Interviewer: The target is the proteolytic subunit of the ATP-dependent Clp protease from Gammaproteobacteria.

Target sequence: MSYSGERDNFAPHMALVPMVIEQTSRGERSFDIYSRLLKERVIFLTGQVEDHMANLIVAQMLFLEAENPEKDIYLYINSPGGVITAGMSIYDTMQFIKPDVSTICMGQAASMGAFLLTAGAKGKRFCLPNSRVMIHQPLGGYQGQATDIEIHAREILKVKGRNE

Starting minibinder: MSIEEIDDRLDEVVDEIIALNRGIEDKADKLPGMSDEEKRRTRREIYELIEKLYERWIRLQALFAELEEELRRQ

A model of the two together, with the target as the first chain:
Amino acid sequence: MSYSGERDNFAPHMALVPMVIEQTSRGERSFDIYSRLLKERVIFLTGQVEDHMANLIVAQMLFLEAENPEKDIYLYINSPGGVITAGMSIYDTMQFIKPDVSTICMGQAASMGAFLLTAGAKGKRFCLPNSRVMIHQPLGGYQGQATDIEIHAREILKVKGRNE
Amino acid sequence: MSIEEIDDRLDEVVDEIIALNRGIEDKADKLPGMSDEEKRRTRREIYELIEKLYERWIRLQALFAELEEELRRQ
């Protein structure tokens, strides 16, 4: 159940008026902590990629661009994948905005999660050697840390007509 | 654990995550100027920091769960 009129986690609201000062409530403490991380330009993509999460991440990236278009954004990924169209909205935003987005896998990056990992700025993509990086059909699976994996995944997607 | 203690632990973990992220940033910024051997060593250091950050992320989620449980008891 998405909701809470008092503390709105709804992505459009968060995108329009990011706030760092919060009132006392359990939801406000979580909001405060993630706002402090956002101030450090840190975004967490954890769990299934779906429309609500994607809208939030897109809003956070646009906010950070507006705050400083020259500083990197750090996207930490721990995701089994999810809805392709939601993931593509994140991908398109990563390519659209001026700041480089550094992608860092913590835990797993599979399917859409792995795709977003490879969408990070060249030379700024990191994955633990033992992390589970899996790109499902048609891209196949990736293991480890090689920058060449990022290049090849991007070329594969261009062949399929995604993001020339 | 009291709500106050949970809040203190949350602040500590967030500070640690921020410090780890800054450490990763600092090392990554230096990679382009390094020899191949230095790059491999520095990448290992970066991976160690990422692993520590992931451990902090897990702890952060556990503290959120504990906070939610404690608030429910009030």
């Amino acid at each position: 159940m998405s909701y809470s009129g008092e503390r709105d986690n709804f992505a459009p609201h968060m995108a329009l008026v990011p706030m760092v000062i919060e009132q006392t409530s359990r939801g406000e403490r979580s909001f405060d902590i993630y706002s402090r991380l956002l101030k450090e330009r840190v975004i967490f993509l954890t769990g299934q990629v779906e429309d609500h999460m994607a809208n939030l991440i897109v809003a956070q990236m646009l906010f950070l661009e507006a705050e400083n278009p020259e500083k990197d954004i750090y996207l930490y990924i721990n995701s089994p994948g999810g809805v392709i169209t939601a993931g593509m909205s994140i991908y398109d935003t990563m390519q659209f905005i001026k700041p480089d987005v550094s992608t860092i896998c913590m835990g797993q990056a599979a399917s859409m999660g792995a795709f977003l990992l490879t969408a990070g700025a060249k030379g700024k993509r990191f994955c633990l050697p033992n992390s589970r990086v899996m790109i499902h059909q048609p891209l196949g699976g990736y293991q480890g840390q090689a920058t060449d994996i990022e290049i090849h995944a991007r070329e594969i997607l261009k062949v399929k007509g995604r993001n020339e | 654990m009291s709500i106050e203690e949970i809040d203190d632990r949350l602040d500590e973990v967030v500070d640690e995550i921020i410090a780890l992220n800054r450490g990763i940033e600092d090392k990554a910024d230096k990679l382009p100027g390094m020899s191949d051997e230095e790059k491999r060593r520095t990448r290992r250091e970066i991976y160690e920091l990422i692993e520590k950050l992931y451990e902090r992320w897990i702890r952060l989620q556990a503290l959120f769960a504990e906070l939610e449980e404690e608030l429910r008891r009030q």

Designer: Every structure and binding change here is a computational prediction, not an observation.

Interviewer: Should a candidate with serine in place of the binder's Ala28 bind worse than the starting design?

Designer: No, it is predicted to bind better, and becomes the running best. Both side chains rest against target Phe126 from helix 1, and binder Glu25 loses its hydrogen bond to target Tyr74, so the contacts don't explain the gain.

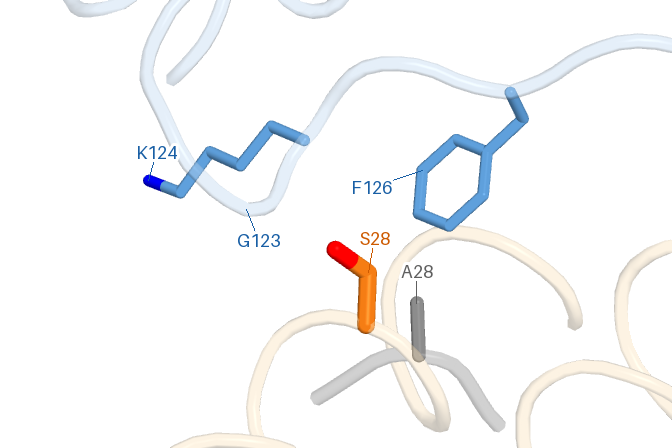
Serine in place of Ala28, with the old side chain gray, the new one orange, and target Gly123, Lys124 and Phe126 blue. The close-ups each come from a single predicted structure, whose polar contacts are dashed; the text counts only contacts that most of the models share.

Interviewer: Does alanine in place of Asn21 make this a weaker binder?

Designer: Yes, far weaker in the prediction. Asn21, on helix 1, nestles against target Val42, Tyr74 and Tyr76 and hydrogen-bonds to Tyr76. Alanine only grazes Val42 and Tyr76, so the cost probably reflects both lost packing and the missing bond.

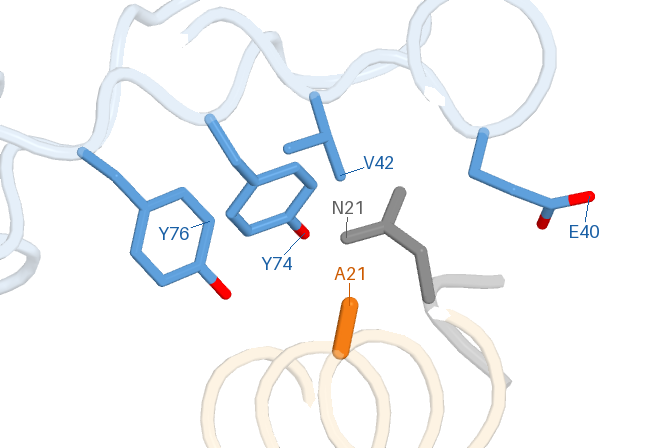
Alanine in place of Asn21, near target Val42, Tyr74 and Tyr76.

Interviewer: If the running best acquires methionine in place of Leu53, which way does binding move?

Designer: Probably nowhere; predicted binding stays flat, and leucine remains. Methionine at this helix 2 position keeps target Tyr76 but loses Phe44. Binder Ile24 gains contact with Tyr76 while binder Val14 leaves target Leu37, perhaps an even trade overall.

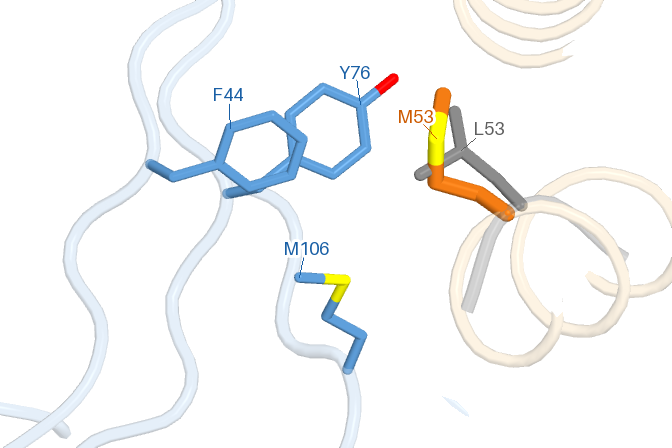
Methionine in place of Leu53, near target Phe44, Tyr76 and Met106.

Interviewer: Does glutamate in place of Asn21 improve the binder's affinity?

Designer: No, predicted affinity drops sharply. The binder cannot be placed reliably, so its new contacts are unknown. A longer, charged side chain plausibly fits poorly where asparagine meets the target's valine and tyrosines.

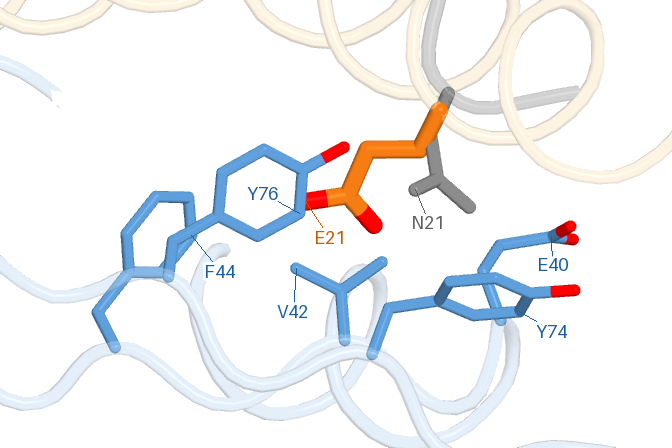
Glutamate in place of Asn21, overlaid on the earlier pose near target Glu40, Val42, Tyr74 and Tyr76.

Interviewer: Is a candidate with glutamine in place of Val14, histidine in place of Tyr47 and asparagine in place of Gln61 the better binder?

Designer: No, it is predicted far worse. On helix 1, Gln14 hydrogen-bonds to target Arg36 and the Ile33 backbone, but loses valine's packing against Leu37, and binder Asp11 loses its salt bridge to Arg36. On helix 2, His47 leaves target Phe126, meets Leu128 and bonds to the Cys127 backbone. The shorter Asn61 forfeits hydrogen bonds to target Arg26 and Tyr34. The new bonds apparently don't repay the losses, though no single mutation can be blamed.

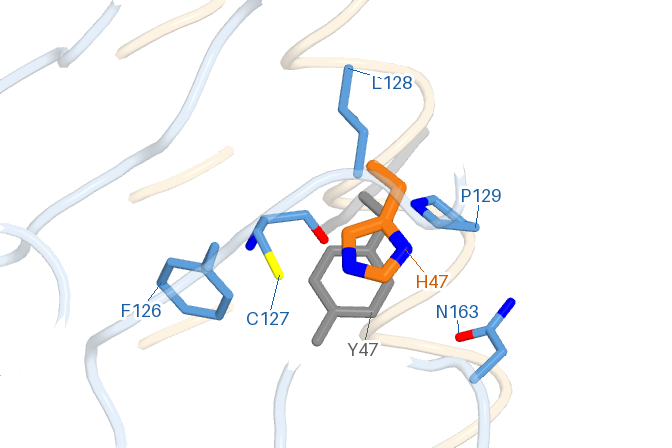
Histidine in place of Tyr47, near target Phe126, Cys127, Leu128 and Pro129.

Interviewer: Should the binder do worse with glutamate in place of Asp15, phenylalanine in place of Tyr47 and leucine in place of Glu51?

Designer: Yes, it is predicted worse than the running best. Glu15 preserves the salt bridge to target Arg36, and Leu51 settles against target Leu128, which glutamate hardly reaches. Phe47 keeps target Pro129 but loses Phe126 and Cys127. Their separate effects are unresolved.

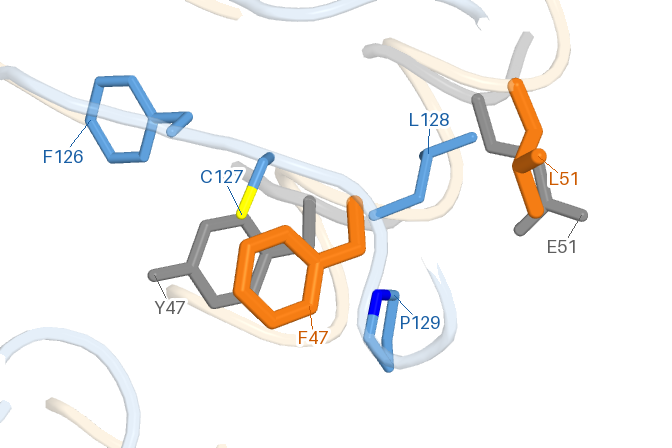
Phenylalanine in place of Tyr47 and leucine in place of Glu51, near target Phe126 through Pro129.

Interviewer: Does leucine in place of Asp7 weaken the binder?

Designer: Yes, modelled binding is much weaker. Asp7, early in helix 1, forms a salt bridge with target Arg29. Leucine lies against target Arg26 and Arg29 but cannot pair with their charges. Binder Glu4 and Asp8 pick up salt bridges to those arginines, yet binder Leu60 and Phe64 come away from target Ile33, suggesting the disturbance spreads.

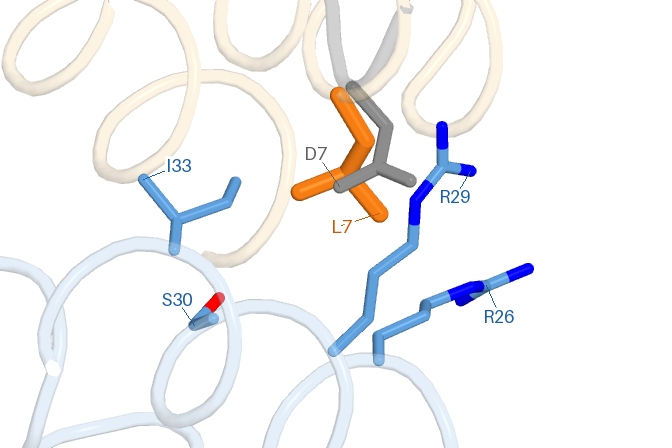
Leucine in place of Asp7 near target Arg26, Arg29 and Ile33, with the old binder overlaid on the new pose.

Interviewer: Suppose the running best takes arginine in place of Gln61. Where does binding go?

Designer: Steeply downward, the prediction says. Glutamine hydrogen-bonds to target Arg26 and Tyr34, whereas arginine finds no lasting partner, perhaps repelled by Arg26. Binder Arg43 also loses its hold on target Arg125 and Phe126.

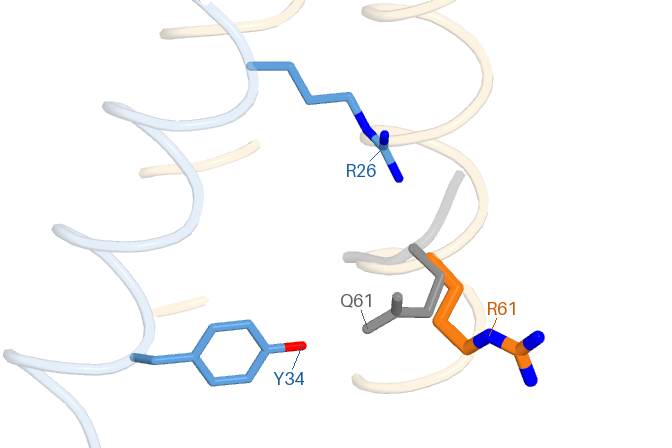
Arginine in place of Gln61, near target Arg26 and Tyr34.

Interviewer: Does the binder's affinity improve with glycine in place of Asp7, leucine in place of Ile18 and valine in place of Phe64?

Designer: No, computed affinity drops. Gly7 gives up the salt bridge to target Arg29, while Leu18 keeps target Glu40 and adds Leu37. Phe64, on helix 2, covers target Arg26, Ser30, Ile33 and Tyr34; the smaller valine meets Pro18 instead. The whole binder shifts, which makes the causes hard to separate.

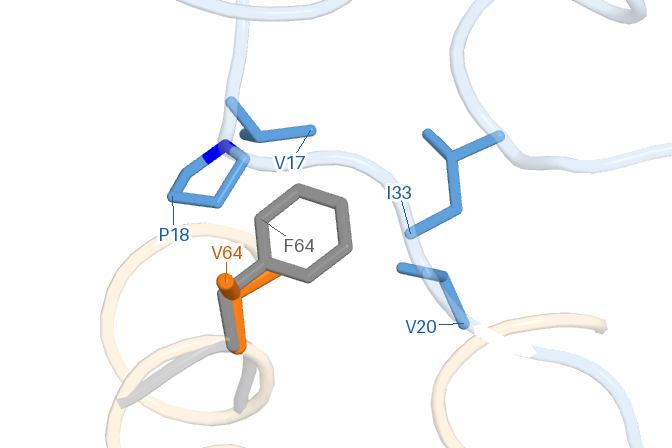
Valine in place of Phe64 near target Pro18 and Ile33, with the old binder overlaid on the new pose.

Interviewer: Is the candidate with leucine in place of Glu25 the better binder?

Designer: No, it is predicted much worse. Either side chain leans on target Tyr74. Binder Asn21 loses contact with that tyrosine, and binder Val14 with target Leu37, so the branched leucine may unsettle other packing along helix 1.

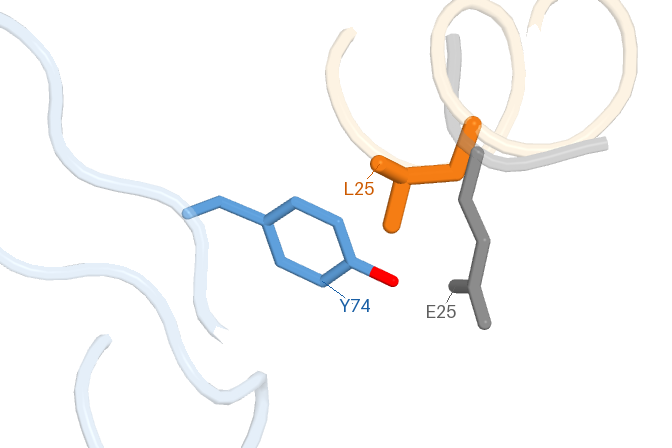
Leucine in place of Glu25, near target Tyr74.

Interviewer: Should the binder fare worse with asparagine in place of Ile18, methionine in place of Tyr47 and glutamate in place of Ile50?

Designer: Yes, far worse by prediction, with no dependable pose to inspect. In the running best, Ile18 touches target Glu40, Tyr47 lies by target Pro129, and Ile50 sits against target Ile104, Phe126 and Leu128. Putting a charge on that last, greasy patch is a plausible cause, but it isn't isolated.

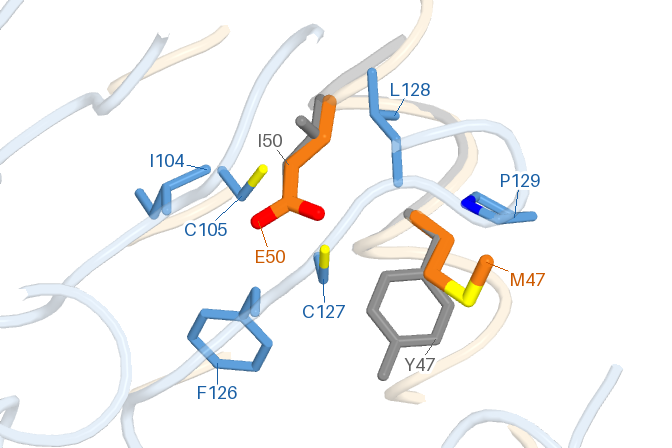
Glutamate in place of Ile50 and methionine in place of Tyr47, overlaid on the earlier pose near target Ile104, Phe126, Leu128 and Pro129.

Interviewer: Is the binder weaker with aspartate in place of Asn21, threonine in place of Ile46 and phenylalanine in place of Gln61?

Designer: Yes, it is expected to be far weaker, and its placement is uncertain. Aspartate lacks asparagine's hydrogen-bond donor, threonine offers target Phe126 less nonpolar surface, and phenylalanine cannot reproduce glutamine's hydrogen bonds. Any of these could contribute.

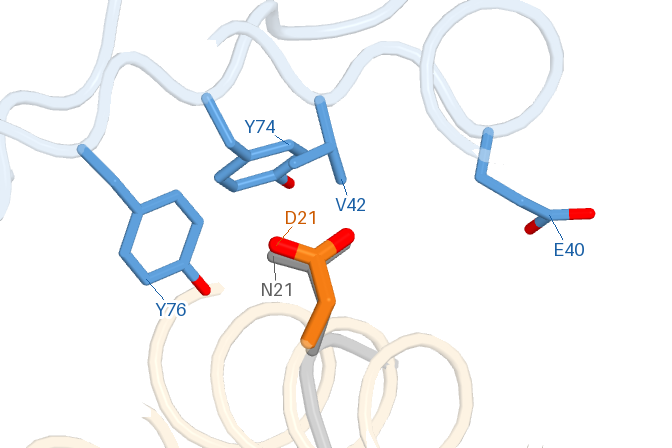
Aspartate in place of Asn21, overlaid on the earlier pose near target Glu40, Val42, Tyr74 and Tyr76.

Interviewer: If the running best acquires glutamate in place of Ile18, leucine in place of Glu25 and arginine in place of Tyr54, which way does binding move?

Designer: Far downward in the model, and no trustworthy pose emerges. Leu25 is already unfavorable alone. Glu18 could also repel target Glu40, and Arg54 puts a charge where a ring rests on target Met106 and Gly107.

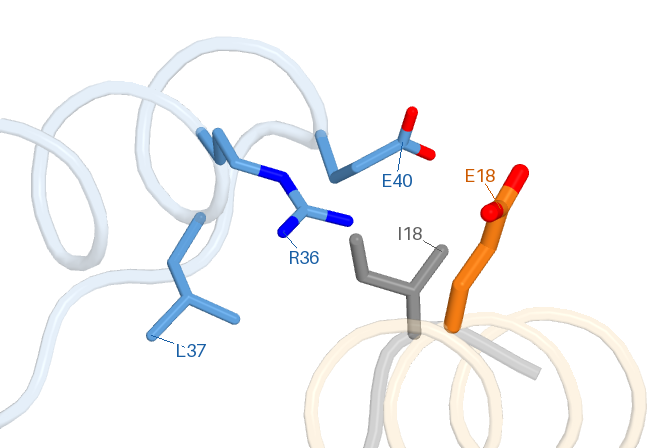
Glutamate in place of Ile18, overlaid on the earlier pose near target Arg36, Leu37 and Glu40.

Interviewer: Do isoleucine in place of Leu10, tyrosine in place of Ile50 and tyrosine in place of Leu53 improve the binder's affinity?

Designer: No, predicted affinity falls a long way, and the binding mode is unresolved. Leu10 normally meets target Ile33, while Ile50 and Leu53 fit against the target's strands. The bulky tyrosines may crowd that surface, although Ile10 could matter too.

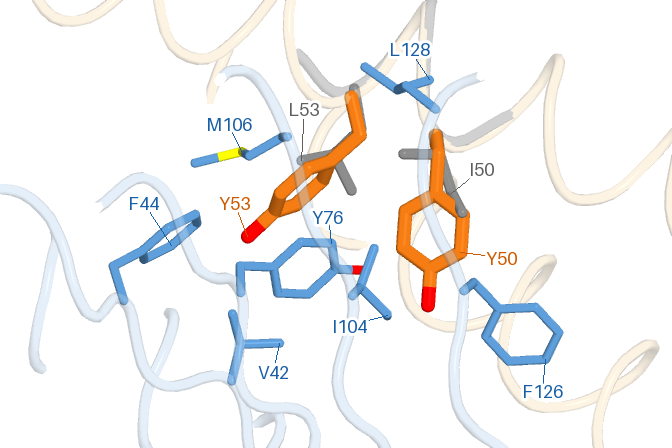
Tyrosines in place of Ile50 and Leu53, overlaid on the earlier pose near target Phe44, Tyr76, Ile104 and Phe126.

Interviewer: Is a candidate with glutamate in place of Ser28, methionine in place of Ile50 and arginine in place of Glu68 the better binder?

Designer: No, it is predicted far worse, with no reliable placement. Glu68, late in helix 2, forms a salt bridge with target Arg26, so reversing its charge could bring repulsion. A charge beside target Phe126 at position 28, or altered packing at 50, might also hurt.

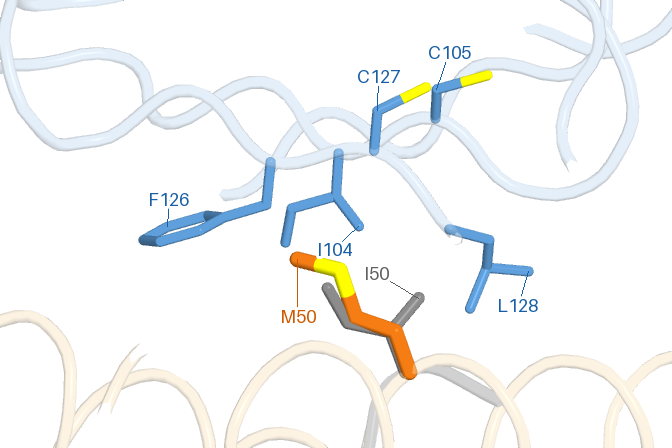
Methionine in place of Ile50, overlaid on the earlier pose near target Ile104, Phe126 and Leu128.

Interviewer: Should the binder do worse with lysine in place of Arg22, alanine in place of Glu25 and alanine in place of Tyr47?

Designer: No, it is predicted to bind better, and becomes the running best. Lys22 loses arginine's salt bridge to target Glu40, Ala25 still touches target Tyr74, and Ala47 keeps target Pro129 while releasing Phe126 and Cys127. These contacts don't account for the gain. Alanine's preference for helices might help, but no mutation earns the credit alone.

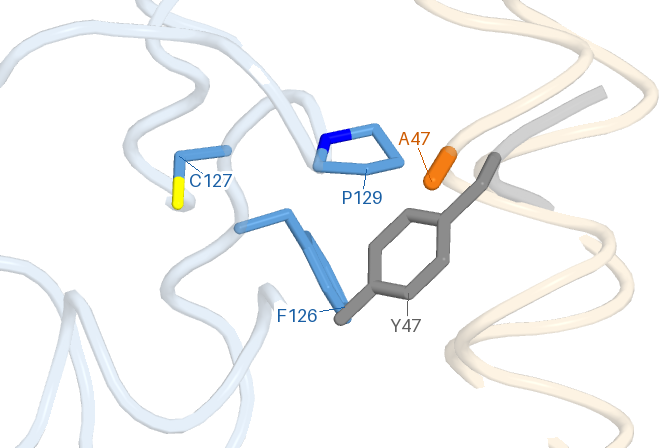
Alanine in place of Tyr47, near target Phe126, Cys127 and Pro129.

Interviewer: Which design is best overall?

Designer: That candidate, carrying Ser28 together with Lys22, Ala25 and Ala47. It is predicted to bind far better than the start, with a confidently modelled interface.

Its sequence: MSIEEIDDRLDEVVDEIIALNKGIADKSDKLPGMSDEEKRRTRREIAELIEKLYERWIRLQALFAELEEELRRQ

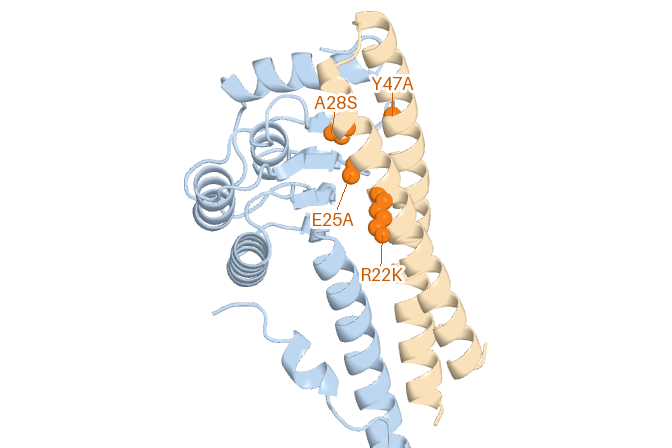
The final complex, with the target pale blue, the binder pale orange and side chains that differ from the start as orange spheres.

Interviewer: What does this target want from a binder?

Designer: The predictions favor acidic residues facing its arginines: binder Asp7, Asp11 and Asp15 at target Arg29 and Arg36, and binder Glu68 at target Arg26. They also favor neutral amides at its tyrosines, with binder Asn21 bonding to Tyr76 and binder Gln61 to Tyr34. Single mutations give the clearest support for Asp7, Asn21 and Gln61.

Nonpolar side chains supply much of the remaining modelled interface. Binder Leu10, Val14, Ile17, Leu60 and Phe64 cover the target helix around Ile33 and Leu37, while binder Ile46, Ile50, Leu53, Tyr54 and Trp57 cover the strands and adjoining loops. That picture rests mostly on contacts and combined mutations, though methionine is tolerated at 53.

Small residues are favored at binder position 28, where serine beats alanine, and work in combination at 25 and 47. The predictions argue against alanine or glutamate at 21, leucine at 7 or 25, and arginine at 61. More tentatively, they discourage charge or extra bulk at 50, polar residues at 18, a small side chain at 64 and a positive charge at 68.